The target is a RelE/ParE family toxin from a type II toxin-antitoxin system in Caulobacteraceae: MAGEIRVRIVKWTTPAQQSAERFLDLLLGLNSLAAKRASEEIQAATRRLVYMPTPGRASQRWPGARELSLVRWKKLIVFKILPDRISVIAFLDARQDLDVIDLSEV

The starting binder is a nanobody of 118 residues: QVQLVETGGGLVQPGGSLKLSCAASGSLSSRYVMGWYRQAPGKQRELVATMLSERNIDSEDSVKGRFTISRDNAKNTVYLQMNSLKPEDTAVYYCNAFLVSVGPDDYWGQGTQVTVSS

Folding the sequences together gives this model.
């Protein structure tokens, strides 16, 4: 237990995963290759967060959280760095009114 | 978990035909994109064709009109019908099942060799 090396992993909250899956489901209905590419980009982007000392950028809207933009898809990944994991707490359309979204208790 | 087994590869003359099969064991959800990829010696693996459903098919321009991907859901099997084969089609052909989600989950077969030689 105490002697094991702990590797940070990515965990998605249920609401964040559901938001991302709604987006991917929309793409699946339009173009399966686009859906696959978006899924690959989401996975690659979140995997890179594990290996970076200061991944993404600090959020001004949601103190204590960090942000990563998926520019191609106009999406924003909001996450927290915790001792044992990176917790993705939201997957948002970057063009919506972000000021009305409350993540303070996540 | 899913296991994929390709069959149907072989040696064929230019202009000939082959039909590849990819049988899946295990449960595939509707979120899997099935596909065929190929890798020629000294080259990177490249996409050949993908299929979510009969209405959601994509293929590379170099094989359009010659290769047809299809699926038999009752047999949990995906096919690649290859017609008018050319020496440049020589490659190892791989079946792939990719889960469209936020976490990694895809499966690859071991590949089947297709050789087009006069």
């Amino acid at each position: 237990m105490a002697g094991e090396i702990r590797v940070r992993i990515v965990k998605w909250t249920t609401p964040a995963q559901q938001s991302a899956e709604r987006f991917l489901d929309l793409l699946l209905g339009l173009n399966s290759l686009a859906a696959k590419r978006a899924s690959e980009e989401i996975q690659a982007a979140t995997r890179r967060l594990v290996y970076m000392p200061t991944p993404g950028r600090a959020s001004q809207r949601w103190p204590g959280a960090r942000e990563l933009s998926l520019v191609r898809w106009k999406k924003l990944i909001v996450f927290k760095i915790l001792p044992d994991r990176i917790s993705v707490i939201a997957f948002l359309d970057a063009r919506q009114d972000l000021d009305v979204i409350d993540l303070s208790e996540v | 978990q899913v296991q994929l087994v390709e069959t149907g590869g072989g040696l064929v003359q230019p202009g000939g035909s082959l039909k590849l099969s990819c049988a899946a064991s295990g449960s595939l959800s509707s979120r899997y994109v099935m596909g065929w990829y190929r890798q020629a010696p000294g080259k990177q693996r490249e996409l050949v064709a993908t299929m979510l459903s009969e209405r959601n098919i994509d293929s590379e321009d170099s094989v359009k009109g010659r290769f047809t991907i299809s699926r038999d859901n009752a047999k949990n099997t995906v096919y690649l019908q290859m017609n008018s084969l050319k020496p440049e089609d020589t490659a190892v052909y791989y079946c792939n099942a990719f889960l469209v989600s936020v976490g990694p989950d895809d499966y690859w077969g071991q590949g089947t060799q297709v050789t087009v030689s006069s």

The site is mostly helical, running from the target's Q17 to Q43, with W12 contributing from a strand. The nanobody's CDR3 lies across it, CDR1 and CDR2 touch the region from E21 to L28, and framework residues meet L33 and K36. Numbering is sequential along each chain, with no antibody scheme applied.

Every structure and binding change here is a computed prediction, not an observation. Each step edits the template, meaning the best design so far, and is compared with it.

Consider first S101Y/V102S, which is predicted to worsen binding sharply. In the template, S101 hydrogen-bonds to the target's E21 and, through its backbone, to S39 and Q43, while V102 rests against W12, Q17 and I42. The variant has no reliable pose. Tyrosine may crowd a spot sized for serine, and serine is a poor partner for a hydrophobic patch, but the two effects cannot be separated.

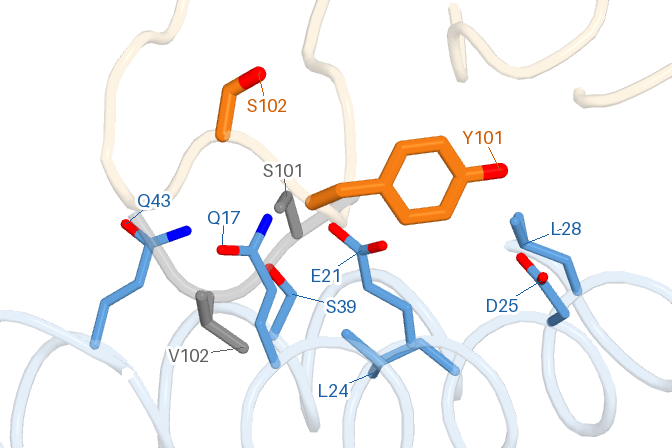
S101Y/V102S laid onto the template's pose near target Q17, E21, S39 and Q43, with old side chains gray, new ones orange and target residues blue. Here and below, any dashes link polar atoms that lie close in one sampled model; only those that persist from model to model count as bonds in the text.

With N56D/F98V in place, the binder is expected to bind less well. N56 in CDR2 only grazes the target around L28 to S32, whereas F98 in CDR3 lays its ring along K36, S39 and E40. Valine would cover less of that helix, though the added charge at 56 could also matter, and the variant cannot be placed with confidence.

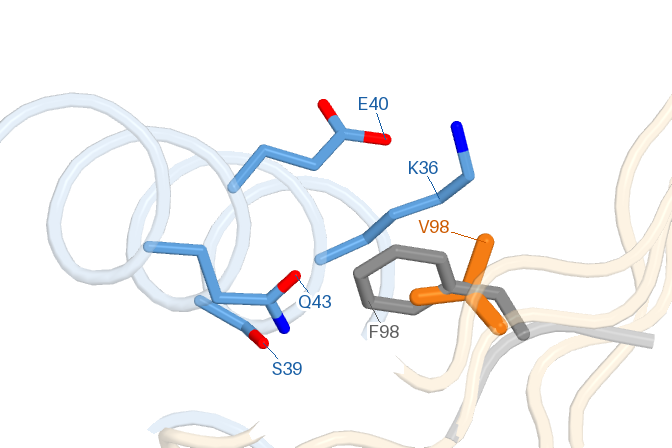
F98V beside target K36, S39, E40 and Q43.

D58T/V102F yields a much looser binder in the model. D58 in CDR2 makes only glancing contact with the target's N31, S32 and L33. Phenylalanine keeps position 102 hydrophobic but may be too large for the space by W12 and I42. With two edits and no dependable pose, that remains a guess.

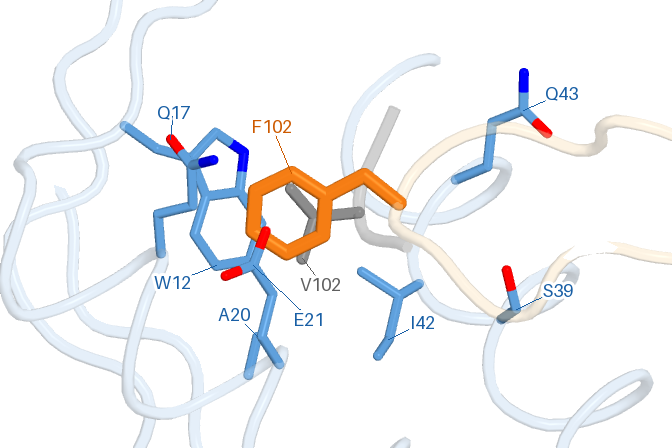
V102F among target W12, Q17, A20, E21 and I42.

In the N96P/P104N variant, predicted binding is far weaker than in the template. N96, at the base of CDR3, brushes the target's K36, and P104 sits against Q43. Adding one proline and removing another could reshape the loop, but the resulting complex is too uncertain to show how.

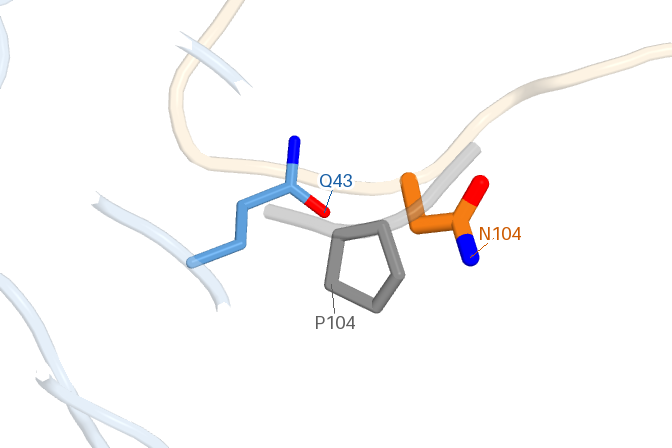
P104N next to target Q43.

The computed effect of R31E is about neutral. R31 in CDR1 leans on the target's E21 and forms a salt bridge with D25, while glutamate keeps no steady contact. Elsewhere, the binder's Y37 switches its hydrogen bond from K36 to E40, L47 and T50 gain packing, and F98 loses some. The salt bridge seems dispensable, perhaps because those shifts compensate. The template keeps its arginine.

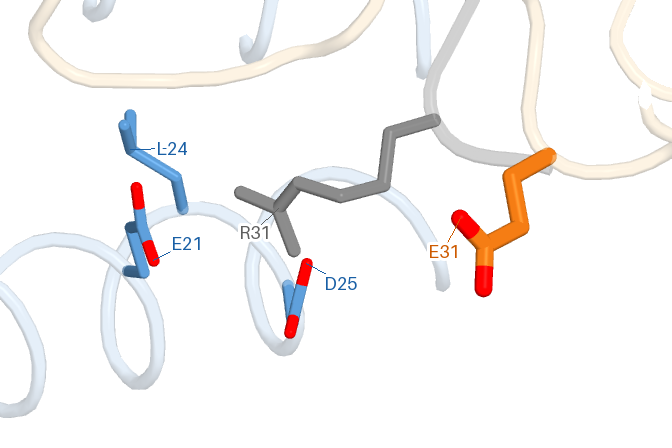
R31E near target E21, L24 and D25.

Following V100W, the modelled complex shows severely impaired binding. V100 in CDR3 nestles against the target's L24, L28 and A35, and with tryptophan no convincing pose emerges. This single edit suggests that the patch suits a compact hydrophobic side chain and lacks room for a double ring.

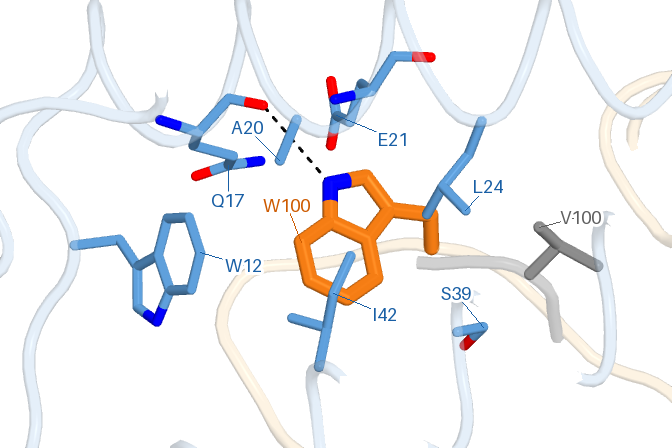
V100W with target W12, E21, L24, S39 and I42.

Next comes N96Y, which is predicted to worsen binding. The asparagine hardly reaches the target's K36. Tyrosine could reach further, but its bulk may disturb the base of CDR3, and the variant's position on the target is uncertain.

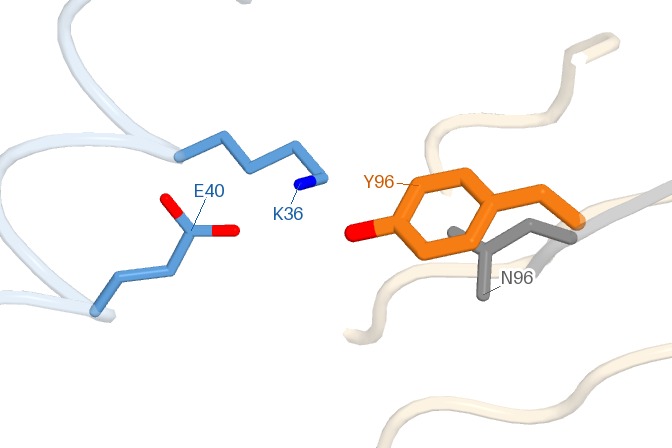
N96Y laid onto the template's pose, near target K36 and E40.

With D58A, the binder is expected to hold the target less well. The aspartate's light contacts with the target's N31, S32 and L33 explain little, and the alanine variant gives no trustworthy pose. A polar group may be useful here.

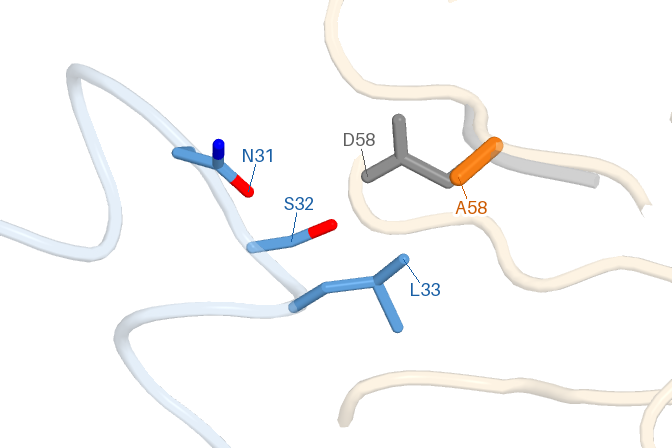
D58A beside target N31, S32 and L33.

R31S/F98Y yields a far looser predicted binder. Serine cannot make R31's salt bridge to the target's D25, and tyrosine adds a hydroxyl to the ring lying on K36, S39 and E40. No pose is dependable. The tolerance of R31E casts suspicion on the tyrosine, though this step does not isolate it.

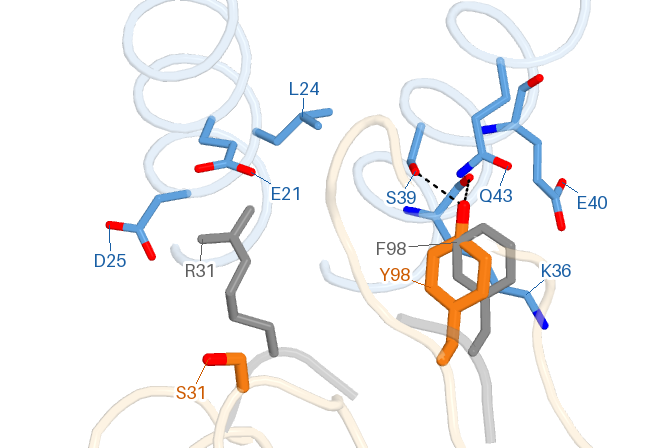
R31S/F98Y with target E21, D25, K36, S39 and E40.

In the G103E variant, predicted binding is far stronger, and it becomes the template. The glycine's backbone hydrogen-bonded to the target's Q43. Glutamate only skims W12, Q43 and R47, and S101 also loses its bond to Q43. The visible gain is over in CDR2, where N56 now packs against the target's S32 and hydrogen-bonds to its side chain and backbone. Replacing a flexible glycine may settle CDR3 in a way that seats the whole nanobody better.

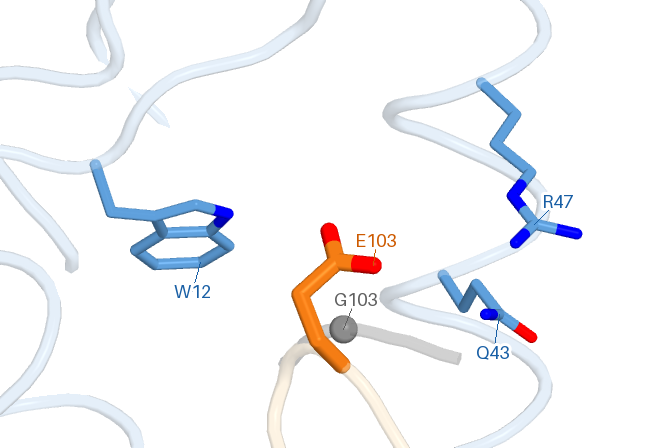
G103E near target W12, Q43 and R47.

The computed effect of R55D/D58N is favorable, and both edits join G103E in the template. Position 55 has no lasting target contact with either side chain. At 58, aspartate in the previous template rests on the target's L33, and asparagine keeps that contact while adding a hydrogen bond to N31. An amide can donate as well as accept such bonds, which offers an explanation, but the charge reversal at 55 may contribute too.

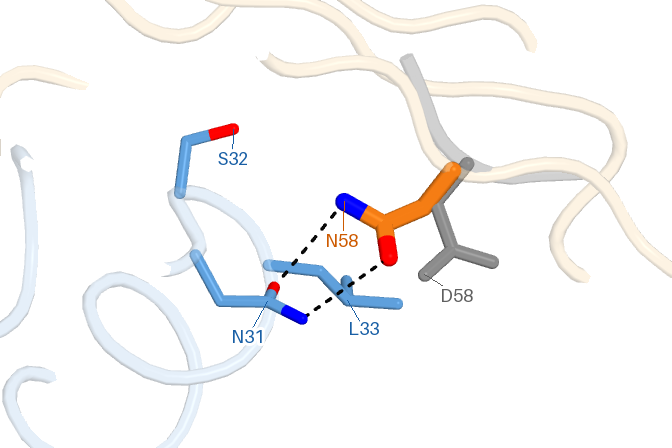
D58N beside target N31, S32 and L33.

Following E103P, the modelled complex shows impaired binding. Position 103 trades faint contact with the target's V10 and W12 for faint contact with Q43. The binder's V100 and V102 pick up new contacts, but S101 loses its hydrogen bond to E21 and V102 leaves I42. Proline's constrained backbone probably pulls its neighbors out of place.

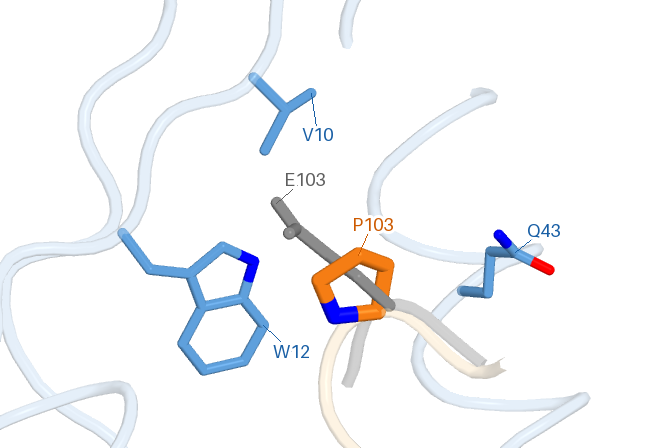
E103P near target V10, W12 and Q43.

Consider L52A/V102P, which is predicted to weaken binding. In CDR2, L52 packs against the target's L28 and S32, which alanine scarcely reaches. Proline at 102 keeps W12 and meets A20, but gives up Q17, I42 and a backbone hydrogen bond to E21, as expected for a residue with no backbone NH. The S101 bond to E21 and the N58 bond to N31 also go, despite new contacts from R31 and N58. Either edit could be responsible.

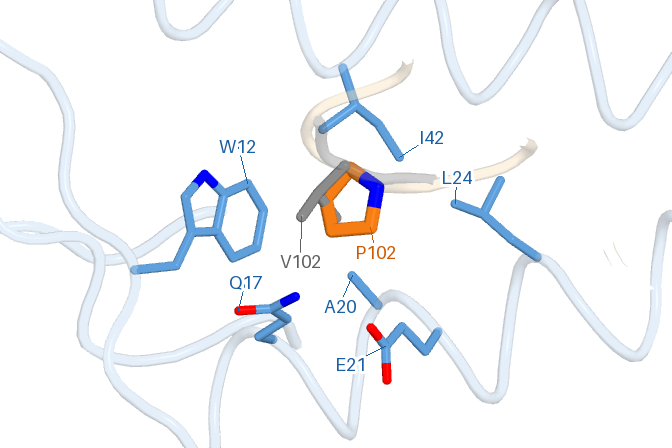
V102P among target W12, Q17, A20, E21 and I42.

With L52M in place, the binder is expected to bind much worse. Methionine touches the target's L28 and S32 just as leucine does, so the contacts do not explain the drop. Leucine's branched, less flexible shape may simply fit better.

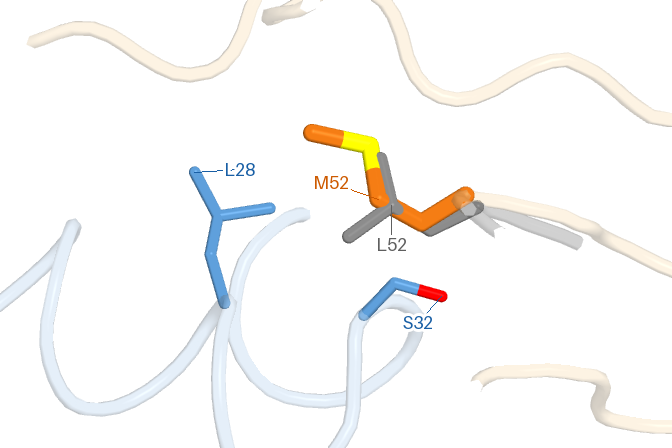
L52M against target L28 and S32.

N96Y, applied now to the updated template, yields a much looser predicted binder. Tyrosine does pack on the target's K36, but the binder's Y37 loses its hydrogen bond to that lysine. L52 also loses its packing on S32, and N56 its bond to the S32 backbone. The ring appears to gain one contact by displacing more useful ones.

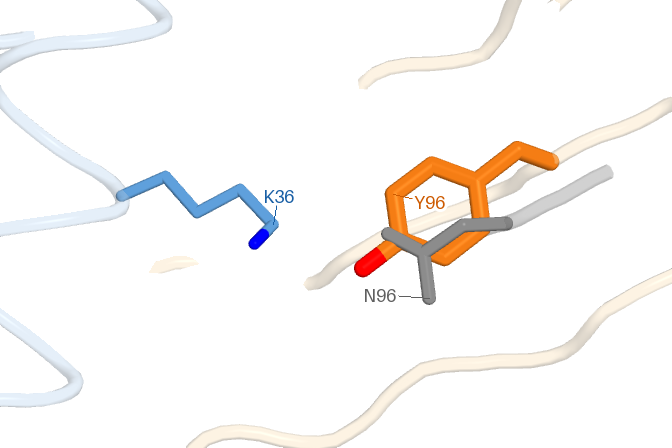
N96Y beside target K36.

In the V33S/F98V variant, modelled binding is far weaker than in the template. V33 in CDR1 sits on the target's S32, whereas serine just brushes L28. Valine at 98 holds none of the ring's contacts with K36, S39 and E40. The binder's Y37, L47 and L52 lose contacts too, and gains at R31 and N56 do not make up for them. Shrinking both side chains seems to unseat the binder, with neither edit's share known.

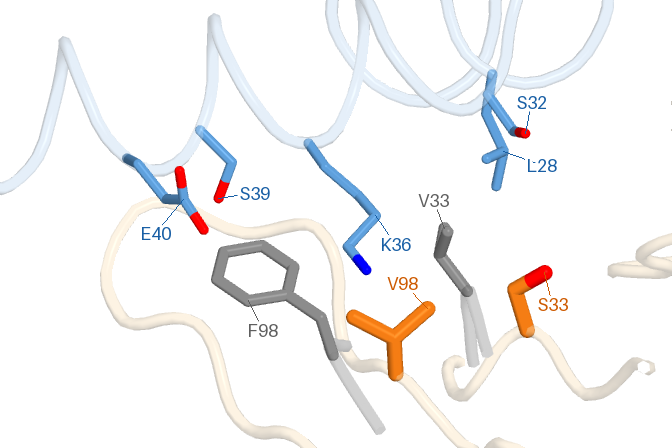
V33S/F98V with target L28, S32, K36, S39 and E40.

The predicted effect of E103T is roughly nil, so glutamate stays. Threonine drops the slight contacts with the target's V10 and W12, while the binder's V102 gains packing on E21. This suggests that the benefit at 103 comes from backbone shape and does not depend on a negative charge.

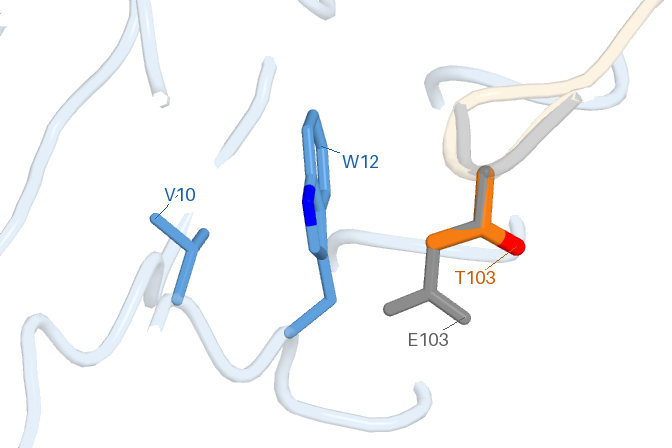
E103T near target V10 and W12.

Following N56T, the computed complex shows greatly impaired binding. N56 hydrogen-bonds to the target's backbone at L28 and S32 and to the S32 side chain, and it packs on N31 and S32. Threonine makes only marginal contact with L28 and S32, and the binder's L52 slips off S32. A shorter side chain with one hydroxyl apparently cannot reproduce the amide's network.

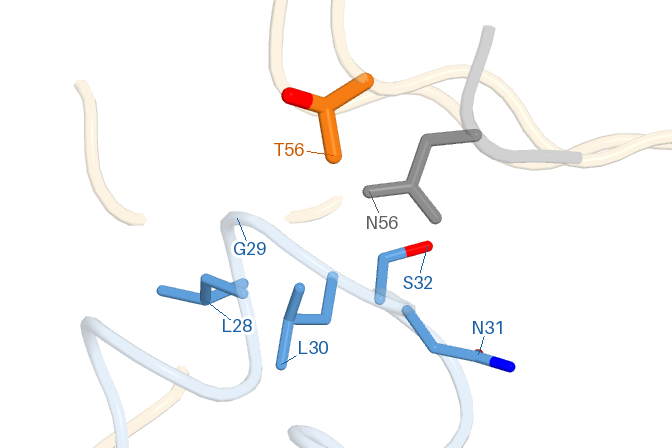
N56T beside the target stretch from L28 to S32.

The best design overall is R55D/D58N/G103E, predicted to bind far better than the start and with a confidently modelled interface: QVQLVETGGGLVQPGGSLKLSCAASGSLSSRYVMGWYRQAPGKQRELVATMLSEDNINSEDSVKGRFTISRDNAKNTVYLQMNSLKPEDTAVYYCNAFLVSVEPDDYWGQGTQVTVSS

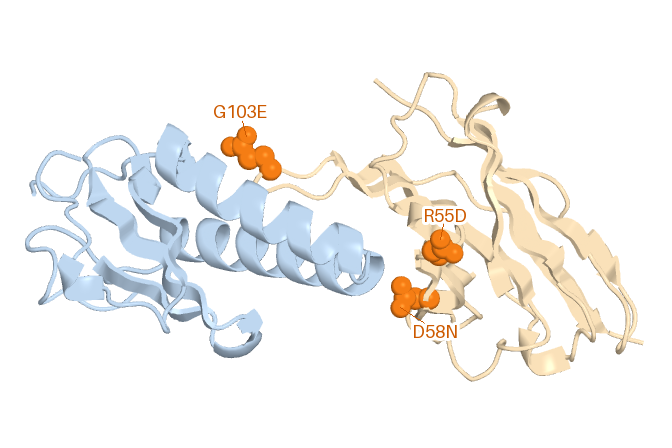
The final complex, with the target pale blue, the binder pale orange and side chains that differ from the start shown as orange spheres.

For this target, the predictions favor compact hydrophobic side chains in CDR3: valine at 100 against the target's L24, L28 and A35, and valine at 102 against W12, Q17 and I42. They also favor keeping the small polar S101 by E21 and S39, and the F98 ring along K36, S39 and E40, although 98, 101 and 102 were only changed in pairs. Position 103 does well with glutamate or threonine, and less well with glycine or proline.

Around the target's L28 to L33, the model prefers leucine at 52 and asparagine at 56, with the N58 amide, introduced together with D55, bonding to N31. The R31 salt bridge looks optional. The changes to avoid are bulky rings at 96 or 100, even modest swaps such as L52M or N56T, and edits that buy a new contact by disturbing those around the target's S32 and K36.